The target was phosphoribosylglycineamide synthetase from Pseudomonadota, possibly a single domain of it.

Target sequence: MKVLVIGNGGREHALAWKAAQSPLVETVFVAPGNAGTALEPALQNVAISVTDIPALLDFAQNEKDRSDHRRPGSAAGERRG

Starting nanobody, numbered sequentially along the chain: EVQLVESGGGLVQPGGSLRLSCAASGYTDSIAIMGWYRQAPGKGREFVAAINRDGITNYADSVKGRFTISRDNSKNTVYLQMNSLRAEDTAVYYCAALLAGLLLELYWGQGTQVTVSS

Modelled complex:
């Protein structure tokens, strides 16, 4: 499963690091994260501000499309025109 | 899993008002962002408005000043108040919910038609 932590502080770093310890978690994104999270090999910073809500939604759409590559009935690709 | 139930779509005259609702149910504790997209015939889906758990809002330029998004956190429901409606606002409006903080998930409603016409 994938995890997204929204924030750039130490609390977000700790939450993201903790999530990354689970063997069930394949990827932990931090948006935007900070220099500390950028140095963690288990974490992946995403350069999107916490207040850039449209960009966060776009990011999520792209990640779910890649992970779920085939989603009958939800049809995100079918509705993009 | 989350379900989104939209309501409030319909036919309205230019200059009129309409209020959309989107209620989230199921596994709602991690919903970080809720919002609205719309898709007019023959066009791509476009962002309309969204609100996060802190009440921070973003609007598309085409609706700013006319549309207002609000959220009832106790019910995991968002509202889109649409004023001064124009023919160009005619579209299917989709509710979206982003789960974050734990599991990354994005959910969509089935859409509700808004038609602005005489």

Every structure and effect described here came from computational prediction, and none was measured.

The first mutant carried Leu106→Tyr in CDR3 and was expected to be a weaker binder than the starting design. Leucine had rested against Ala60 and Gln61 on a target helix. Tyrosine reached Leu57 and hydrogen-bonded to Gln61 but gave up Ala60, while binder Leu98 and Leu104 lost target Leu56 and Phe29, respectively. The larger ring may have unsettled the packing around it. Leu106 stayed.

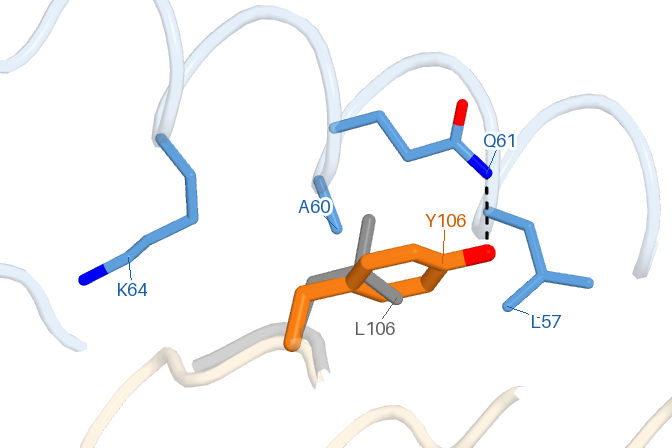
Leu106→Tyr is shown beside target Leu57, Ala60, Gln61 and Lys64, with the old side chain gray, the new one orange and the target blue. Only one of the repeated predictions is pictured each time, with dashes for its possible hydrogen bonds; a bond that most other predictions lack is treated as absent in the text.

Ser30→Gly in CDR1 and Asn58→Ser in CDR2 together gave what was expected to be a stronger binder. Position 30 had no steady contact in either form, and serine at 58 lay against target Ile53 and Pro54 just as asparagine had. Binder Leu98 lost target Ala60. These contacts did not explain the gain, and neither mutation could be credited alone. This mutant became the working design.

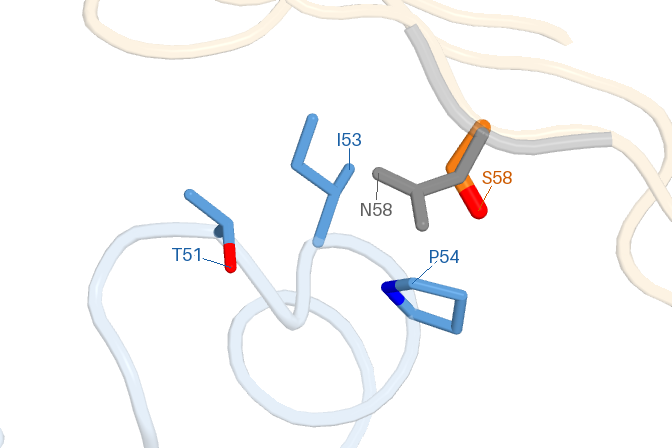
Asn58→Ser is shown with target Thr51, Ile53 and Pro54.

The CDR3 pair Gly101→Phe and Leu102→Gly was expected to make a stronger binder, and both were carried forward. Gly101 had formed a backbone hydrogen bond with Leu4 in the target's N-terminal strand, while Leu102 only grazed that strand. Now Gly102 made the bond, freeing Phe101 to settle among target Val3, Val5, Leu15 and Ala19. Binder Ala100 traded its packing for a backbone bond with target Ile6, and binder Leu98 picked up Leu4 and Ile6. The shift in register probably helped by extending the strand pairing and covering a hydrophobic patch.

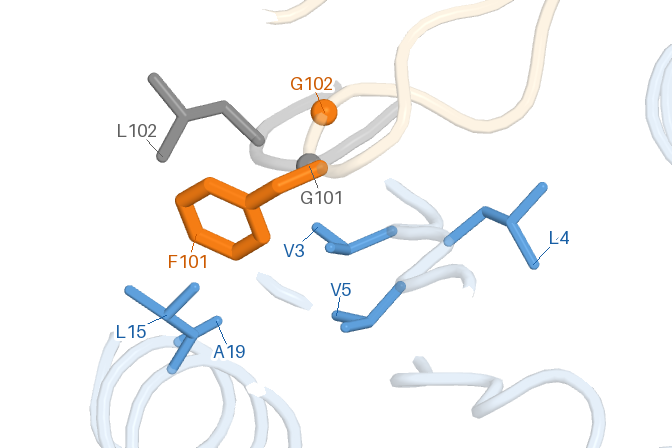
Gly101→Phe and Leu102→Gly are shown with target Val3, Leu4, Val5, Leu15 and Ala19.

With Leu106→Ala, the mutant was expected to be a much weaker binder than the working design. Leucine had covered target Leu57, Ala60 and Gln61, which alanine could hardly reach. The binder's framework residue Tyr37 also lost its hydrogen bond and packing with Gln61. Taken with the tyrosine result, this suggested that the site suited a medium-sized aliphatic side chain, so leucine was retained.

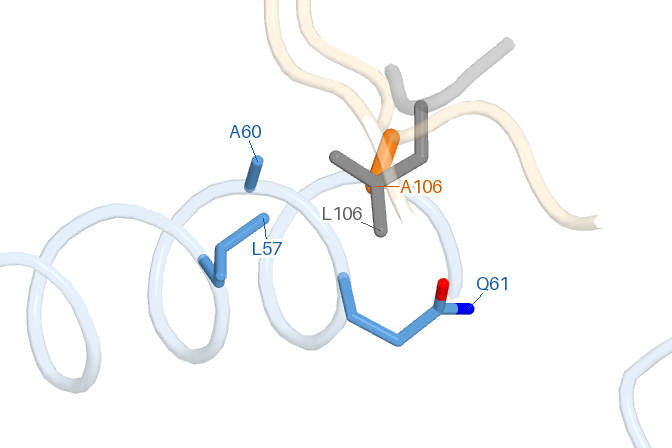
Leu106→Ala is shown with target Leu57, Ala60 and Gln61.

Leu104→Val, also in CDR3, was expected to yield a stronger binder and entered the working design. Both residues made a backbone hydrogen bond with target Lys2 and packed against Lys2, Leu4, Phe29, Phe59, Ala60 and Glu63, where the target's strands met its helix. The unchanged contacts left the gain unexplained, although compact valine may simply have fitted this space more easily.

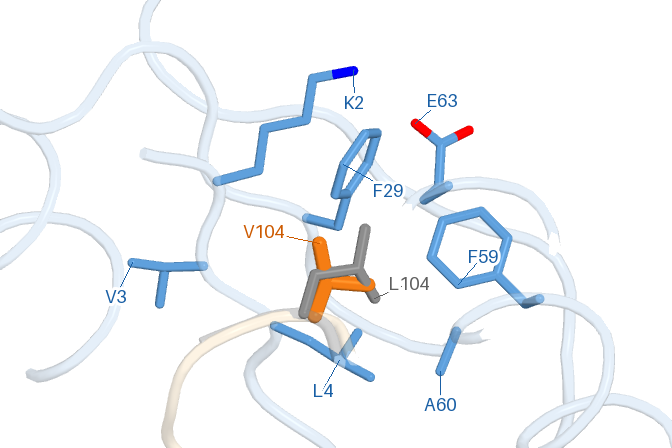
Leu104→Val is shown among target Lys2, Leu4, Phe29, Phe59, Ala60 and Glu63.

A weaker binder was expected from Asn52→Thr in CDR2 combined with Val104→Pro. Position 52 still touched target Ile53. Proline, which has no backbone NH to donate, lost the bond to target Lys2, along with packing on Phe29, Phe59 and Ala60. This was a plausible cause of the decline, which came despite a new salt bridge between binder Asp29 and target Arg11. Neither mutation was kept.

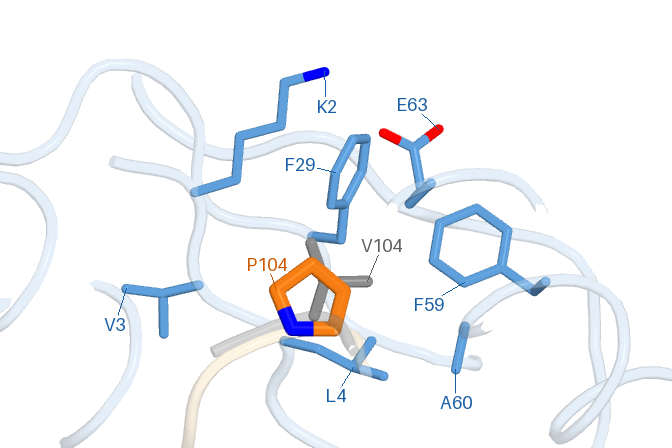
Val104→Pro is shown with target Lys2, Val3, Leu4, Phe29, Phe59, Ala60 and Glu63.

The mutant pairing Ala32→Leu in CDR1 with Val104→Phe was expected to be a much weaker binder and was set aside. Leu32 packed against target Ile6, which alanine had only brushed. Phe104 reached target Val3 but lost Ala60 and the backbone bond to Lys2. The ring may have pushed CDR3 away from the strand, though Leu32 could have shared the blame.

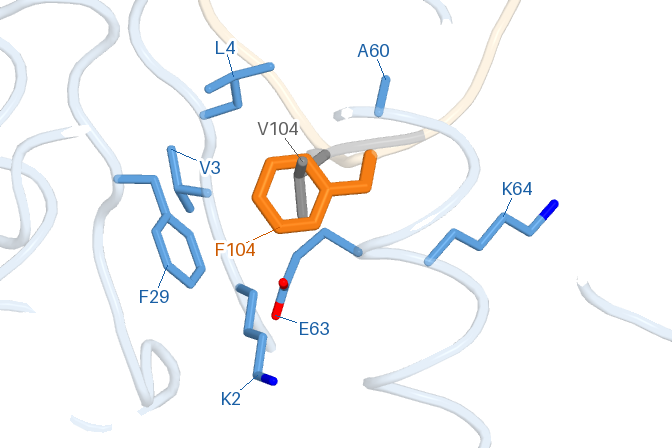
Val104→Phe is shown with target Lys2, Val3, Leu4, Phe29, Ala60, Glu63 and Lys64.

Val104→Asn, made alone, was expected to give a weaker binder. Asparagine preserved the backbone bond to target Lys2 but no longer packed against Phe29, Ala60 or Glu63. The bond alone was evidently not enough, and a polar amide probably suited this largely hydrophobic site poorly. Valine remained.

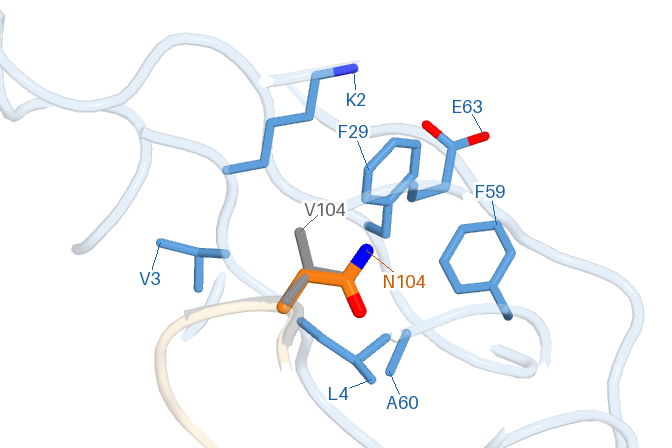
Val104→Asn is shown with target Lys2, Leu4, Phe29, Phe59, Ala60 and Glu63.

After Ile56→Val in CDR2, the mutant was expected to be about as strong a binder as the working design. Both side chains lay against target Thr51 and Ile53, so isoleucine's extra carbon appeared to add little. The working design kept Ile56.

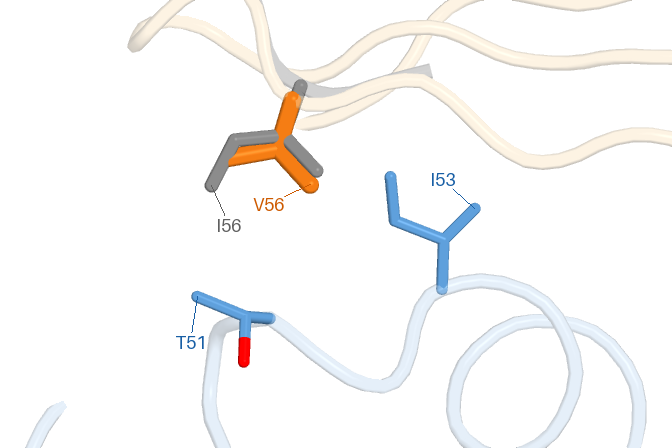
Ile56→Val is shown with target Thr51 and Ile53.

Leu99→Pro and Val104→Ile, both in CDR3, were together expected to produce a weaker binder. Position 99 remained at the fringe of target Ile6, and Ile104 reproduced valine's contacts. Elsewhere, binder Tyr37 lost packing on target Gln61, while binder Asn52 gained a hydrogen bond to the backbone of target Val50. The contacts offered no clear cause, and both mutations were dropped.

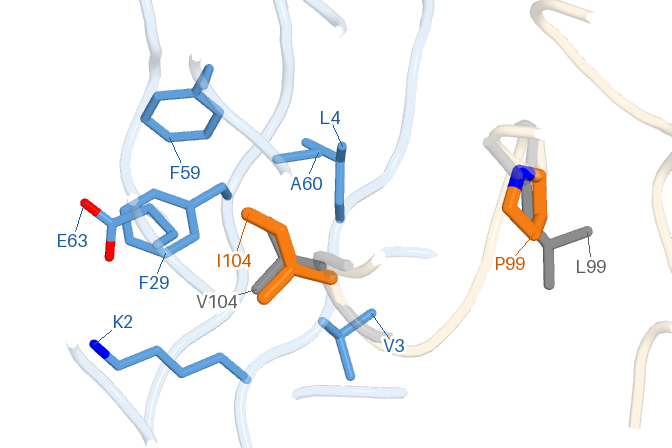
Val104→Ile and Leu99→Pro are shown with target residues including Lys2, Leu4, Phe29 and Phe59.

Ile51→Met in CDR2 with Leu99→Phe was expected to leave the binder about equally strong. Before and after, these positions made only glancing contact with target Ile53 and Ile6, respectively. Such peripheral sites seemed able to accept other hydrophobic residues without benefit, and the working design was unchanged.

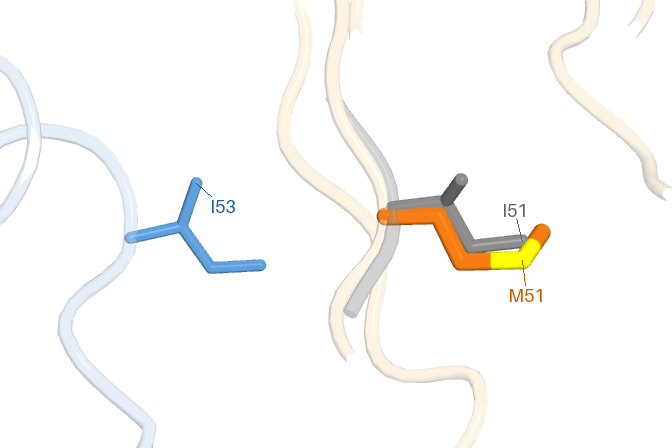
Ile51→Met is shown with target Ile53.

Combining Asn52→Ser with Leu103→Phe in CDR3 led to a mutant expected to be a weaker binder. Position 52 still packed against target Ile53, and position 103 against target Met1. The aromatic ring found no new partner, but the contacts did not account for the loss. Neither mutation was adopted.

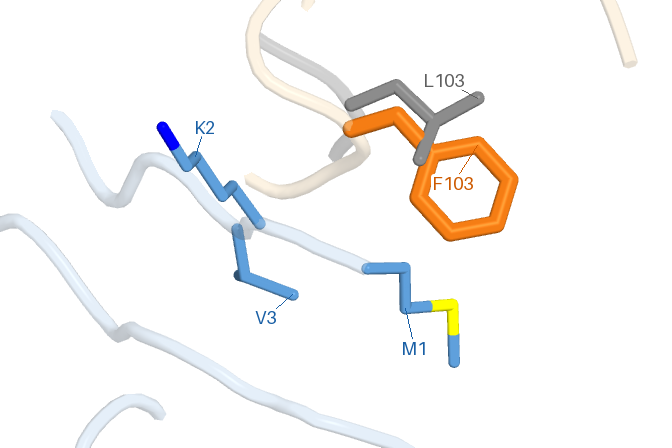
Leu103→Phe is shown with target Met1, Lys2 and Val3.

The CDR3 mutations Leu98→Val and Leu103→Ile were likewise expected to make a weaker binder. Leu98 had bridged the target's strand and helix, touching Leu4, Ile6, Leu56 and Leu57, whereas the shorter valine held only Leu57. Since Ile103 stayed on target Met1, the lost reach at 98 was the likelier cause. Both leucines were retained.

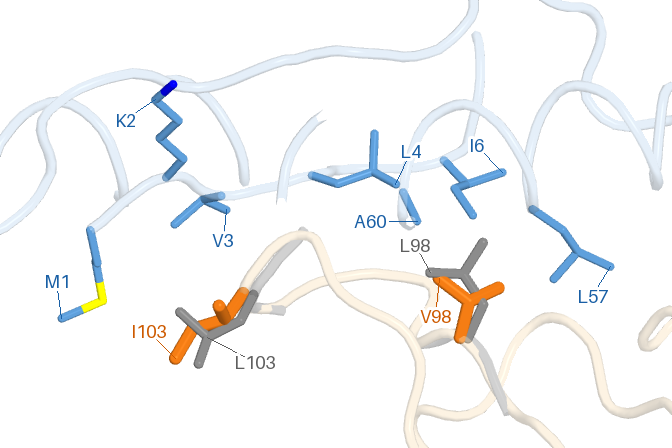
Leu98→Val and Leu103→Ile are shown with target Met1, Lys2, Val3, Leu4, Ile6, Leu57 and Ala60.

For Phe101→Met with Gly102→Leu, the expectation was a much weaker binder. Methionine touched target Val5 and Leu15 but lost the ring's contacts with Val3 and Ala19. Leu102 kept the backbone bond to target Leu4, while the bond from binder Ala100 moved from target Ile6 to Val5. Poorer coverage of the patch and altered strand pairing could both have contributed, and the pair was discarded.

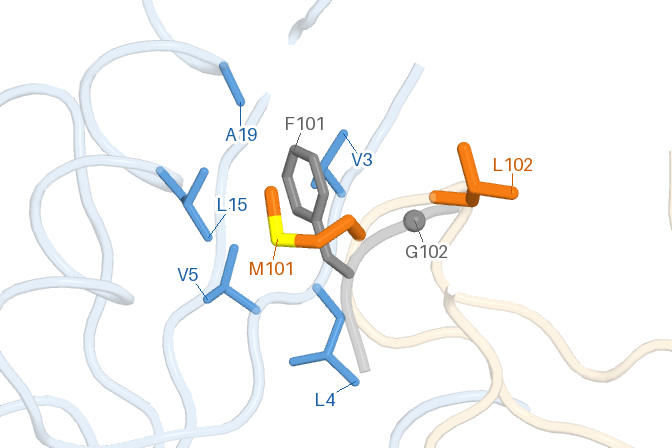
Phe101→Met and Gly102→Leu are shown with target Val3, Leu4, Val5, Leu15 and Ala19.

Gly102→Leu was then paired with Val104→Ile, and this too was expected to be a much weaker binder. The backbone bonds to target Leu4 and Lys2 survived, as did the packing at 104, so the contacts gave no explanation. Leu102 was common to this large loss and the previous one, hinting that the loop needed glycine's small size or backbone freedom. The working design stood.

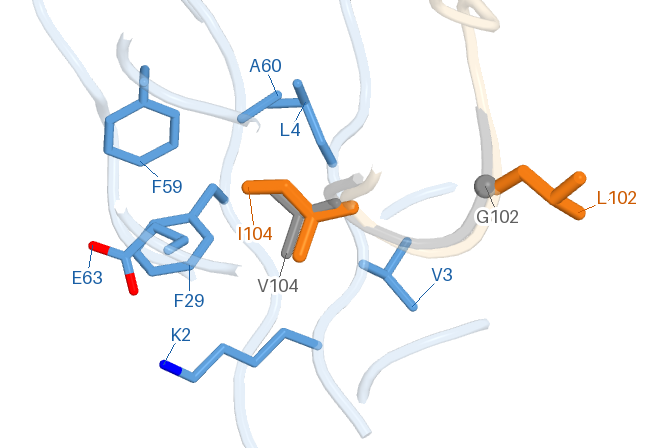
Val104→Ile and Gly102→Leu are shown with target residues including Lys2, Val3, Leu4 and Phe29.

Leu99→Tyr together with Gly102→Lys was expected to be a weaker binder and was not kept. Tyr99, like leucine, scarcely met target Ile6, and Lys102 maintained the backbone bond to Leu4 without adding packing. Because an aromatic residue had seemed tolerable at 99, suspicion again fell on the loss of glycine, though that mutation was never made alone.

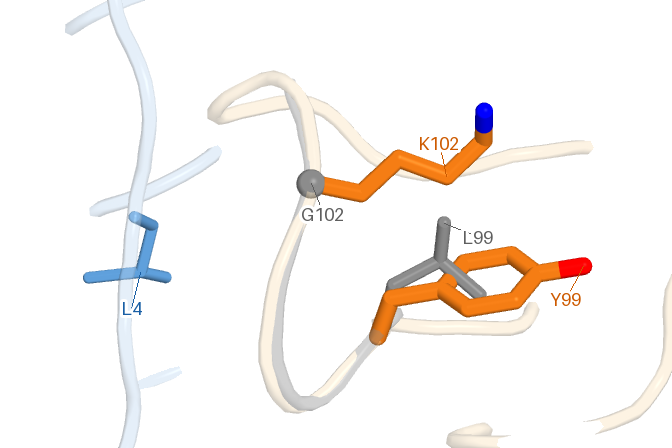
Gly102→Lys and Leu99→Tyr are shown with target Leu4.

The CDR2 mutations Ala50→Arg and Asn52→Ser gave a mutant expected to be a much weaker binder. Ala50 had sat just at the edge of contact with target Ile53 and Leu57, and Asn52 had packed against Ile53. The mutant could not be placed reliably on the target, so its contacts were unknown. A long, charged arginine probably suited that hydrophobic face badly, and both mutations were abandoned.

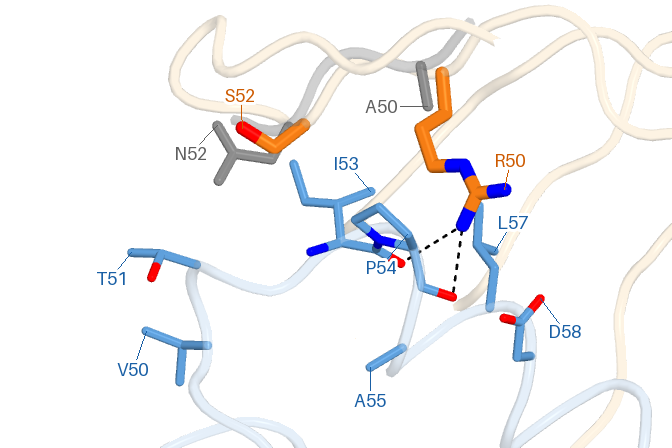
Ala50→Arg and Asn52→Ser are shown with target residues including Ile53, Pro54, Leu57 and Asp58.

Reverting Phe101→Gly on its own was expected to result in a weaker binder. The ring's packing on target Val3, Val5 and Ala19 disappeared, and glycine merely skimmed Leu4 and Val5. This isolated a contribution from phenylalanine, most likely through burial of hydrophobic surface, and Phe101 stayed.

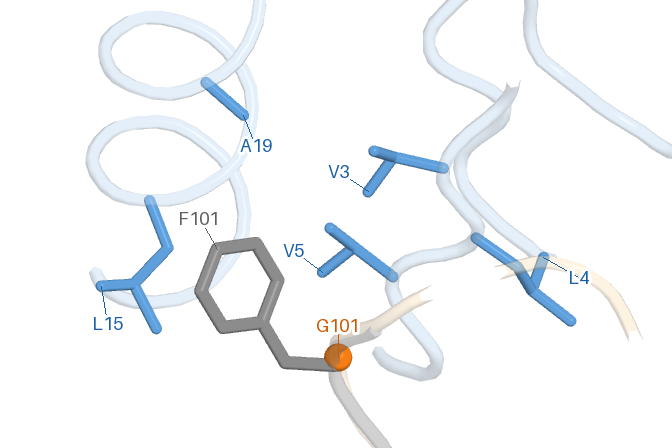
Phe101→Gly is shown with target Val3, Leu4, Val5, Leu15 and Ala19.

Ala50→Leu alone was expected to make a much weaker binder. Leucine packed against target Ile53, Pro54 and Leu57, more than alanine had managed, but its neighbors suffered: binder Tyr37, Phe47 and Ser58 lost packing on target Gln61, Leu57 and Ile53, respectively. As with arginine, bulk at 50 seemed to crowd the target helix. Alanine was retained.

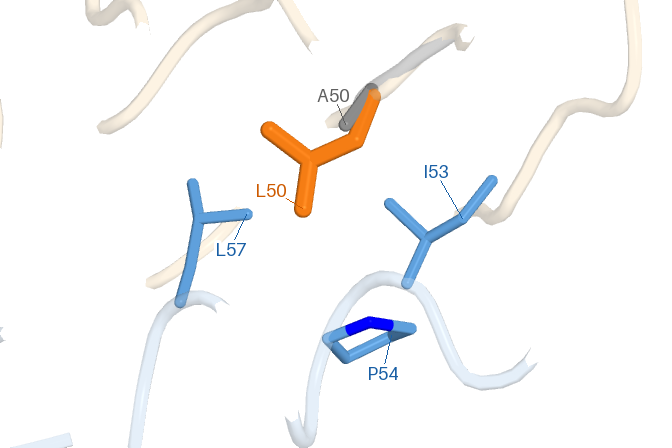
Ala50→Leu is shown with target Ile53, Pro54 and Leu57.

The best design overall carried Ser30→Gly, Asn58→Ser, Gly101→Phe, Leu102→Gly and Leu104→Val. It had a confidently predicted interface and was expected to be a much stronger binder than the start.

Final sequence: EVQLVESGGGLVQPGGSLRLSCAASGYTDGIAIMGWYRQAPGKGREFVAAINRDGITSYADSVKGRFTISRDNSKNTVYLQMNSLRAEDTAVYYCAALLAFGLVELYWGQGTQVTVSS

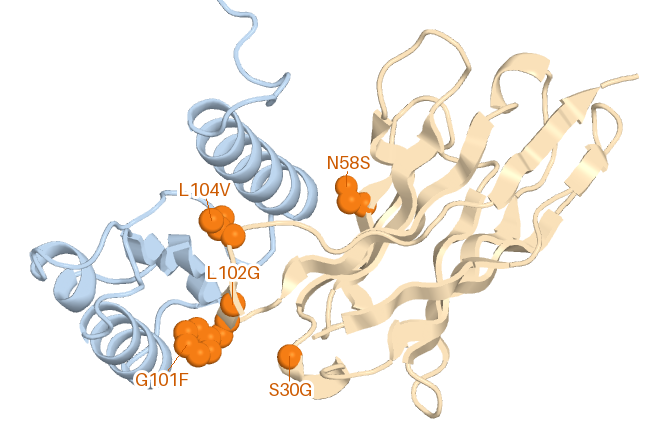
The final complex is shown with the target pale blue, the binder pale orange and the side chains that differ from the start as orange spheres.

The predictions favored a binder that paired CDR3 with the target's N-terminal strand, through backbone bonds from Ala100, Gly102 and Val104 to target Ile6, Leu4 and Lys2. They preferred phenylalanine at 101 over the hydrophobic patch, compact valine at 104 and, less certainly, glycine at 102 and a leucine at 98 long enough to span strand and helix. The target helix from Ile53 to Lys64 was covered by binder Ile33, Phe47, CDR2 and a medium-sized Leu106, with polar links from Tyr37 to target Gln61 and from Glu105 to target Lys64. Binder positions 51, 56 and 99 appeared to tolerate some hydrophobic substitutions. The predictions disfavored bulk at 50, alanine or tyrosine at 106 and asparagine at 104, as well as paired mutations that replaced Gly102 or broke the backbone bond at 104.